# Mutations in a minibinder against a DUF86 domain-containing protein

Target, a DUF86 domain-containing protein from Hydrogenimonas thermophila: MIKQKFLQDKELLIKQLRWIEISYEECKKIGIKDNYTIDEFGKFETLCSRYSRGIDFLIRKIFRTIDAYEFENQGTLIDVVNSAHKRGLIDNIDELRIMKDIKNTIVYEYIEDELVDVFEEVLKYCEVLIKIIKNTLGYMENMK

Starting minibinder, 66 residues: MTPLERFLERGRRAVARLSPDDGDRLVDLLLVIISRNVPDERLIAEAFKTVFRLRRAVRRAREAMQ

Structure prediction before any mutation:
């Protein structure tokens, strides 16, 4: 395991958290509506993008980097998620599953009318994502 | 009206009689069930869309009754 890579990943996660929080707060102020202005839709589209990237970065990179640093076998995606749960990074594995599936719904529904269908759930689960990221950063700060 | 549309309309009416919290809990439960039991990501996405649209339709119907 490379300590330099671990520190780089931590710095990237801090930056992602900041951008996710900015989008989350902007969209929370807008709220869930029947109709959005072009500007409002753009902010929610940005939130969906940052939400999706944050989940992918956690699961595909950060959790694997933590596993490697602690000399865990890099198994399937299920193994990575289970290890993160054991570490206390994820309180509820079902919520992470739903978060991932919402992310995949975004990928399949880039038509504007269908994308609005996910806005409420993305806003709700972005709060969960922020909590997981903060738990993960706290864990990474305490690793020796 | 298709059998699916008829079923969804019955579901709309039943859910509209639930408290807002109970309705949201039902949605959360359906998402867990779908995520755990449906193997195809495309089918999951379609099922999630249906659940989200149903919840929105129920909330709109409840608001219209006020």
């Amino acid at each position: 395991m490379i300590k330099q890579k671990f520190l780089q990943d931590k710095e990237l996660l801090i930056k992602q958290l900041r951008w996710i929080e900015i989008s989350y707060e902007e969209c929370k102020k807008i709220g869930i509506k029947d109709n959005y202005t072009i500007d409002e839709f753009g902010k929610f589209e940005t939130l969906c993008s940052r939400y999706s990237r944050g989940i992918d970065f956690l699961i595909r990179k950060i959790f694997r980097t933590i596993d490697a640093y602690e000399f865990e076998n890099q198994g399937t995606l299920i193994d990575v998620v289970n290890s993160a749960h054991k570490r206390g990074l994820i309180d509820n594995i079902d919520e992470l599953r739903i978060m991932k599936d919402i992310k995949n719904t975004i990928v399949y529904e880039y038509i504007e009318d269908e994308l609005v269908d996910v806005f409420e759930e993305v806003l709700k689960y972005c709060e969960v994502l922020i909590k997981i990221i903060k738990n993960t950063l706290g864990y990474m700060e305490n690793m020796k | 009206m298709t059998p699916l549309e008829r079923f969804l309309e019955r579901g709309r009416r039943a859910v509209a009689r639930l408290s807002p919290d109970d309705g949201d809990r039902l949605v959360d439960l359906l998402l867990v069930i779908i995520s755990r039991n449906v193997p195809d990501e495309r089918l999951i996405a379609e099922a999630f869309k249906t659940v989200f649209r149903l919840r929105r339709a129920v909330r709109r119907a409840r608001e219209a009754m006020q």

The site on the target is mostly helical. One stretch, from Asp94 to Glu109, mixes the hydrophobic Ile98, Ile102 and Tyr108 with the polar Asp101, Asn104 and Thr105. A second presents an acidic patch of Asp117, Glu120 and Glu121 beside Val118 and Lys124, and a nearby loop adds Asp34. The binder meets this surface with its second and third helices.

All structures and changes in binding described here are computational predictions, not laboratory measurements. Each variant carries one mutation and is compared with the template, the best design up to that point.

## The central helices and their margins

The predicted effect of A45S is strongly positive. In the binder's third helix, Ala45 rests against target Thr105 and Tyr108. Serine keeps these contacts and adds a hydrogen bond to Thr105, suggesting that a small hydroxyl group can find a polar partner here without crowding the interface. Elsewhere, binder Phe52 gains contact with target Thr105 and Asp117, while the salt bridges from binder Asp28 to target Lys124 and from binder Arg55 to target Glu120 are lost. This variant becomes the template.

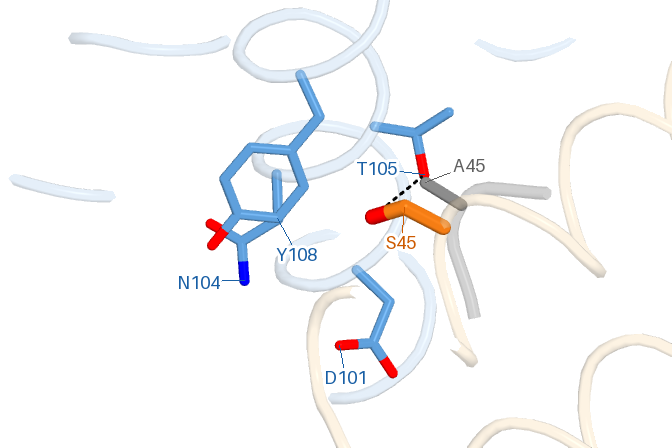
A45S, with the old side chain in gray, the new one in orange, and target Asp101, Asn104, Thr105 and Tyr108 in blue. The close-ups each come from a single predicted structure, whose polar contacts are dashed; the discussion ignores those that don't recur across predictions.

R36I scores far below the template and is not kept. Arg36, in the binder's second helix, forms a salt bridge with target Asp94 while lying near the like charge of Arg97. Isoleucine removes that possible repulsion and leans against Arg97, but cannot pair with the aspartate. The salt bridge appears to be worth more than relief from the neighboring charge.

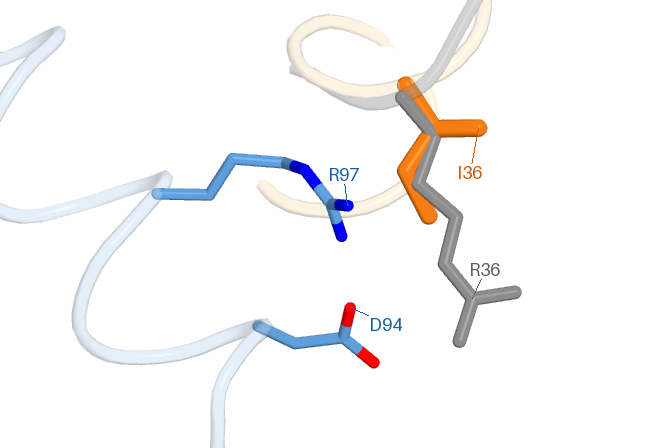
R36I beside target Asp94 and Arg97.

F52L is predicted to be very harmful. From the third helix, binder Phe52 spans both helical stretches of the site, touching target Ile102 and Thr105 on one side and Asp117, Val118 and Glu121 on the other. Leucine reaches only the latter group, and the hydrogen bond from binder Ser45 to target Thr105 also disappears. Hydrophobicity alone seems insufficient without the reach and broad face of the ring.

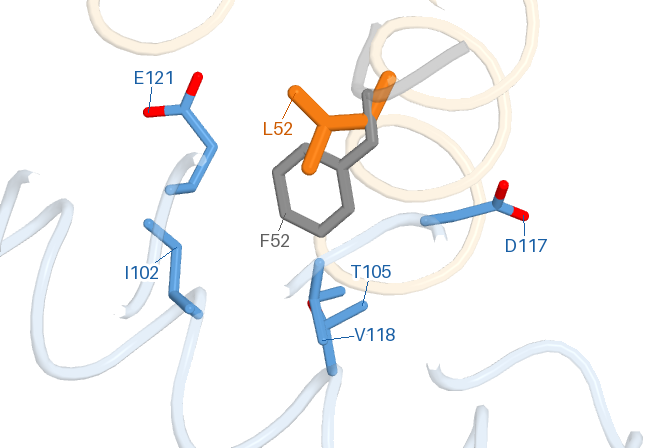
F52L among target Ile102, Thr105, Asp117, Val118 and Glu121.

For E41K, the predicted effect is negative. Glu41, near the start of the binder's third helix, lies against target Asn104 and forms a hydrogen bond with it. Lysine gives up this interaction and brings a positive charge close to target Lys100. Repulsion between the lysines is a plausible cause of the decline.

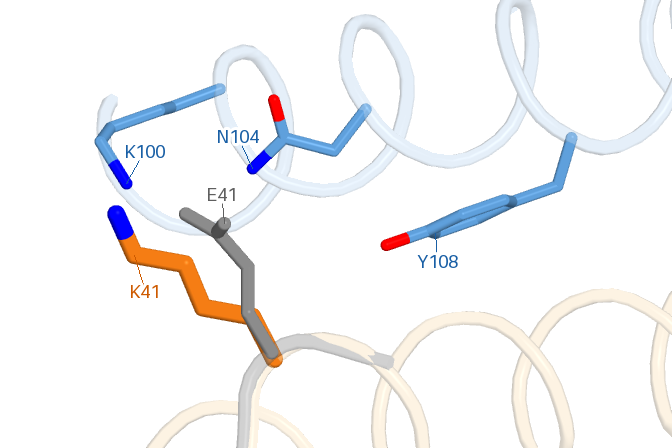
E41K with target Lys100, Asn104 and Tyr108.

## The charged rim and the target loop

The R59Q variant scores below the template. Toward the end of the third helix, binder Arg59 lies against Ile32 in the target loop and forms salt bridges with target Asp34 and Glu120. Glutamine is polar but uncharged, and it only grazes Glu120. The salt bridge from binder Arg56 to target Asp117 is also lost, as is the hydrogen bond made by binder Ser45. This acidic rim probably favors a long, positively charged side chain.

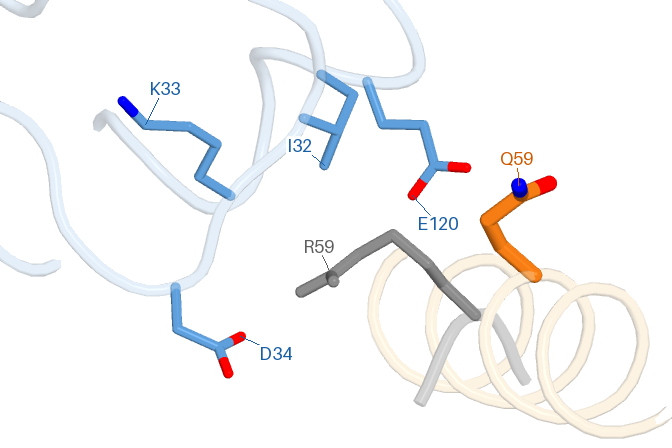
R59Q near target Ile32, Lys33, Asp34 and Glu120.

D28A is predicted to be deleterious. In the template, Asp28 of the binder's second helix makes only marginal contact with target Lys124, and alanine is similarly peripheral to target Ile98, Lys124 and Tyr125. Farther away, binder Phe52 loses contact with target Thr105, and binder Arg59 loses its salt bridge to target Asp34. A loose attraction to Lys124 may help position the binder, but the local contacts do not clearly explain the result.

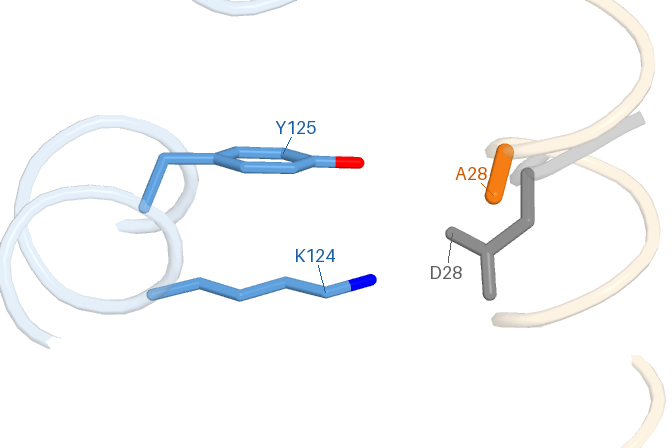
D28A opposite target Lys124 and Tyr125.

R59Y has a negative predicted effect. Tyrosine preserves the arginine's contact with target Ile32 and adds a hydrogen bond to that residue's backbone, but the salt bridges to target Asp34 and Glu120 are gone. Together with R59Q, this points to charge as the useful property at binder position 59, one that packing and a neutral hydrogen bond do not replace.

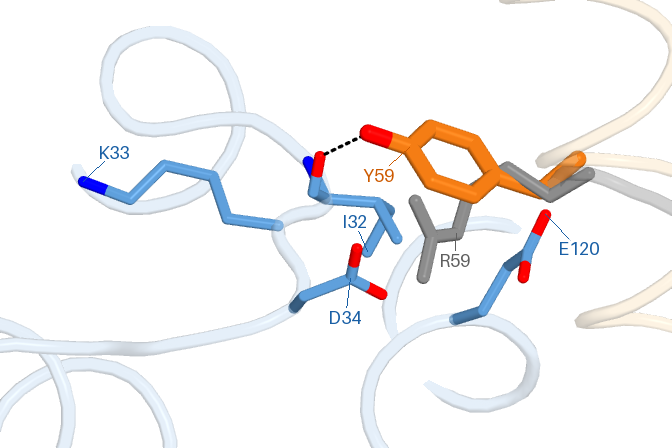
R59Y alongside target Ile32, Lys33, Asp34 and Glu120.

## The hydrophobic center and the binder's connecting loop

L31W scores far below the template. Leu31, in the binder's second helix, sits against target Ile98. With tryptophan in its place, the binder cannot be positioned reliably on the target, so no new contacts can be read. The bulky indole may be too large for a space that accommodates leucine.

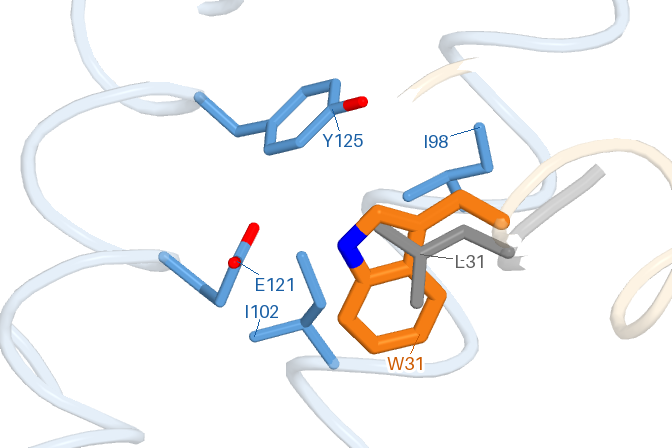
L31W with target Ile98, Ile102, Glu121 and Tyr125.

The predicted effect of F52N is strongly negative. A short, polar amide replaces the binder ring that lies between target Ile102 and Val118, and the prediction yields no dependable arrangement of the complex. Asparagine presumably offers neither the reach nor the nonpolar surface needed to cover these residues.

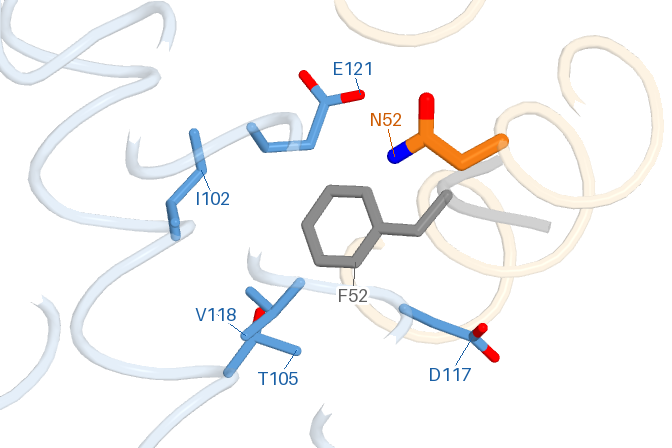
F52N laid onto the template's pose, with target Ile102, Thr105, Asp117, Val118 and Glu121.

P39S is predicted to be highly deleterious. Pro39 lies in the loop between the binder's second and third helices, and neither it nor serine makes a consistent contact with the target. Local contacts therefore do not explain the outcome. Elsewhere, binder Phe52 loses contact with target Thr105, and binder Asp24 and Asp28 approach the like charges of target Glu120 and Glu121. Proline restricts the backbone, so it may hold the binder helices in a suitable relative orientation.

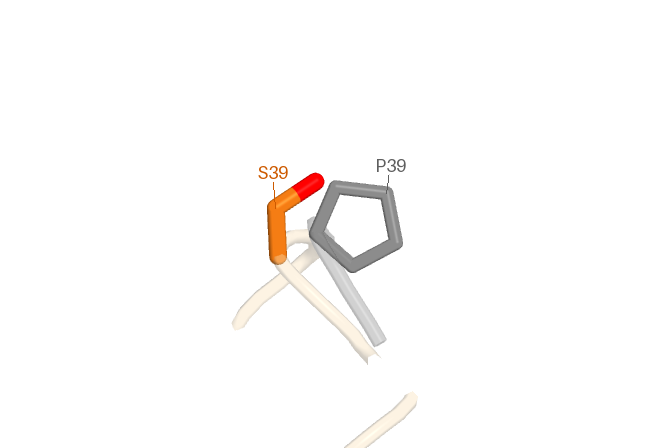
P39S, with no target residue close enough to be drawn.

With F52A, the design scores far below the template. Alanine cuts the binder's side chain back to a methyl group, which is unlikely to bridge target Ile102 and Val118, and the binding geometry becomes uncertain. Leucine, asparagine and alanine all fare much worse than phenylalanine, consistent with a large aromatic anchor at this position.

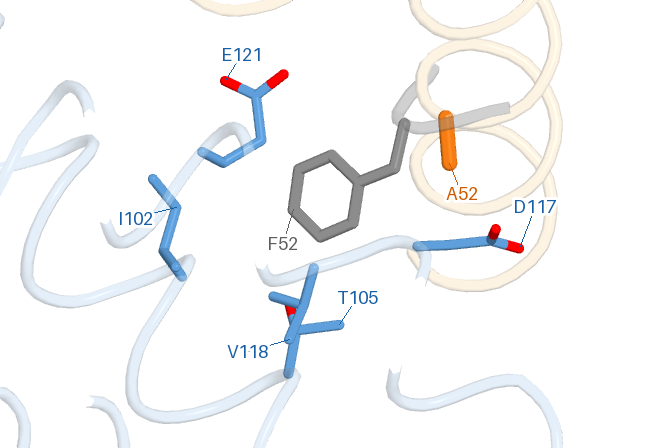
F52A superimposed on the template's pose, with target Ile102, Thr105, Asp117, Val118 and Glu121.

## The surface around target Asp101 and the acidic patch

E41N is predicted to be neutral, and the template retains Glu41. Asparagine loses the hydrogen bond to target Asn104 and only brushes target Lys100, Asn104 and Tyr108. Both that bond and the binder's negative charge at this position thus appear dispensable. The comparison suggests that the cost of E41K comes from introducing lysine more than from removing glutamate.

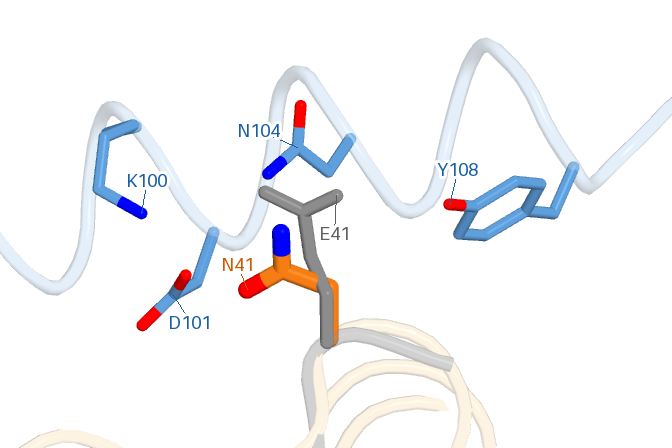
E41N near target Lys100, Asp101, Asn104 and Tyr108.

F48Y is predicted to be harmful. Phe48, one turn from Phe52 in the binder's third helix, rests on target Asp101 and Ile102, and tyrosine touches the same residues. Its hydroxyl gains no hydrogen bond with the target. The similar contacts leave the cause open, although placing a polar group against a partly hydrophobic surface may carry a desolvation cost.

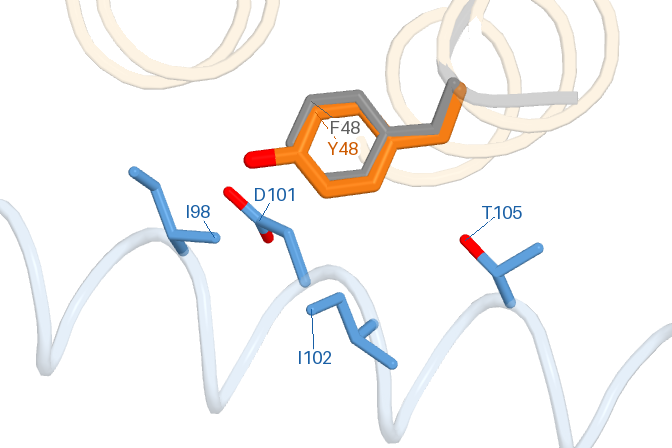
F48Y against target Ile98, Asp101, Ile102 and Thr105.

R55K has a strongly negative predicted effect. Arg55, in the binder's third helix, lies along target Glu120 and Glu121 and forms a salt bridge with the latter, despite the nearby positive charge of target Lys124. Lysine preserves the charge, yet the variant has no reliably predicted placement. The longer reach of arginine, or the flat hydrogen-bonding surface of its guanidinium group, may be what this position requires.

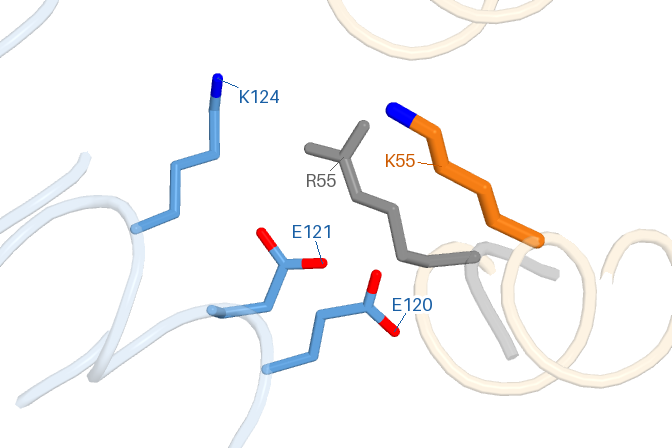
R55K laid onto the template's pose, beside target Glu120, Glu121 and Lys124.

The F48H variant scores below the template. Histidine maintains the phenylalanine's contacts with target Asp101 and Ile102, and it also touches target Thr105 and forms a hydrogen bond with it. An added bond is therefore no guarantee of improvement. Since tyrosine and histidine are both more polar than phenylalanine, the simplest inference is that binder position 48 favors a nonpolar ring.

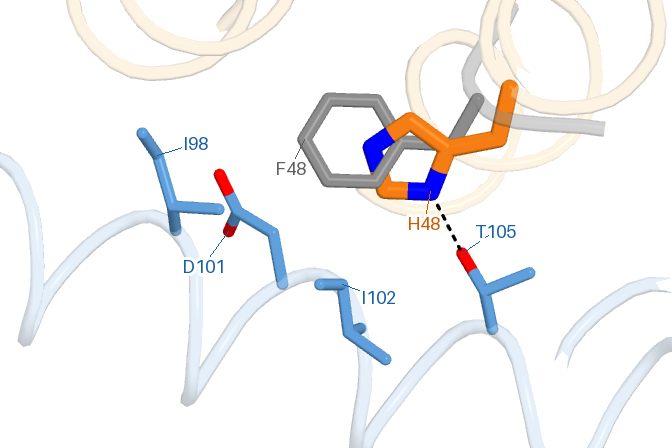
F48H with target Ile98, Asp101, Ile102 and Thr105.

S35F is predicted to be severely deleterious. Ser35, in the binder's second helix, fits against target Arg97 and forms a hydrogen bond with target Asp101. Phenylalanine cannot make that bond and needs much more room, and the modelled complex is too uncertain to interpret. Crowding, loss of the hydroxyl or both could be responsible.

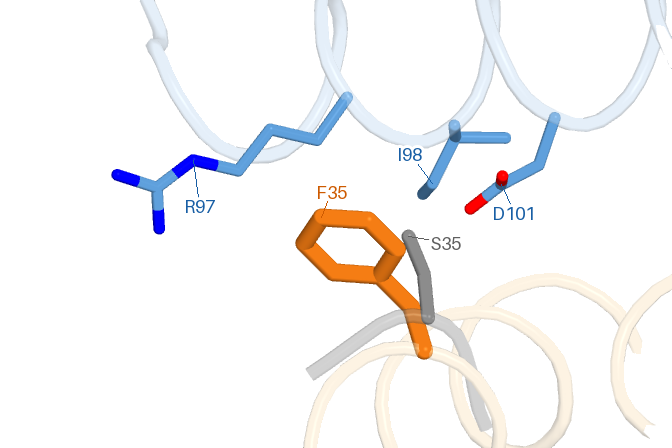
S35F facing target Arg97, Ile98 and Asp101.

For R55H, the predicted effect is strongly negative. Histidine is shorter than arginine and mostly uncharged at neutral pH, making it a poor substitute in the salt bridge with target Glu121. As with lysine, no trustworthy binding arrangement emerges. Both results suggest that binder position 55 depends on the particular shape and chemistry of arginine.

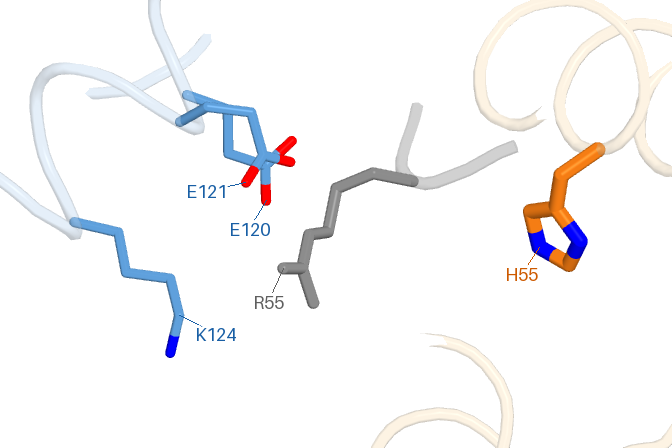
R55H superimposed on the template's pose, with target Glu120, Glu121 and Lys124.

A61R is predicted to be beneficial and is carried into the template. Position 61 lies near the end of the binder's third helix, where neither alanine nor arginine makes a persistent contact with the target. Elsewhere, binder Val32 gains contact with target Asp94, and binder Arg55 with target Lys124. Direct contacts do not explain the gain, though extra positive charge might complement the acidic surface at a distance.

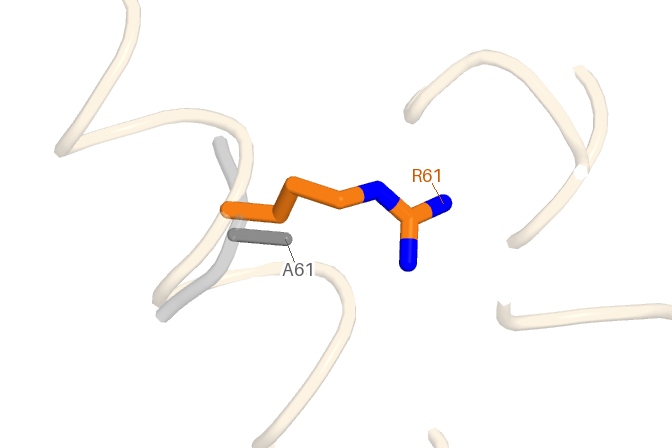
A61R, with no target residue near enough to be shown.

## The interface as a whole

The best design is A45S/A61R, which scores far above the starting binder and has a confidently predicted interface.

Its sequence: MTPLERFLERGRRAVARLSPDDGDRLVDLLLVIISRNVPDERLISEAFKTVFRLRRAVRRRREAMQ

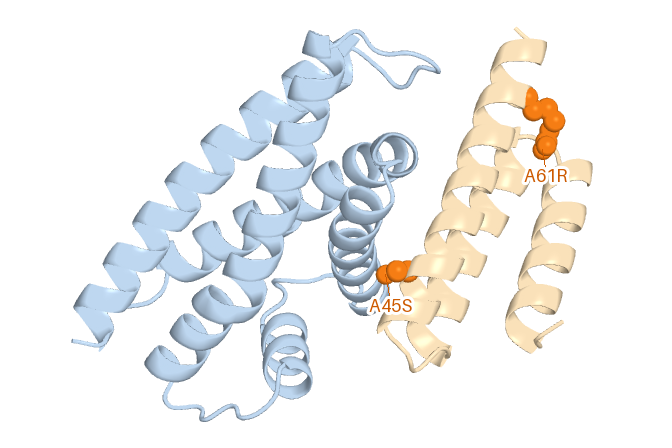
The whole final complex, with the target in pale blue, the binder in pale orange and the A45S/A61R side chains as orange spheres.

The predictions favor a nonpolar center on the binder: Phe52 spanning target Ile102 and Val118, Phe48 covering target Ile98 and Ile102, and the moderately sized Leu31 against target Ile98. Beside this center they favor small hydroxyl-bearing residues, with binder Ser35 bonding to target Asp101 and binder Ser45 to target Thr105.

Around the rim, the preferred pattern is arginine opposite the target's acids. Binder Arg36 pairs with target Asp94, Arg55 with target Glu121, and Arg59 with target Asp34 and Glu120. Binder Arg53, Arg56 and Arg60 extend this pattern, although no variant tests them. Away from direct contact, the binder fares better with proline at position 39 and arginine at 61.

The binder changes predicted to weaken binding are smaller side chains at 52, polar rings at 48, bulky aromatics at 31 or 35, and loss of the charged residue at 28, 36 or 59. At 55, even lysine is disfavored. Position 41 tolerates either glutamate or asparagine, but the predictions argue against a positive charge there, next to target Lys100.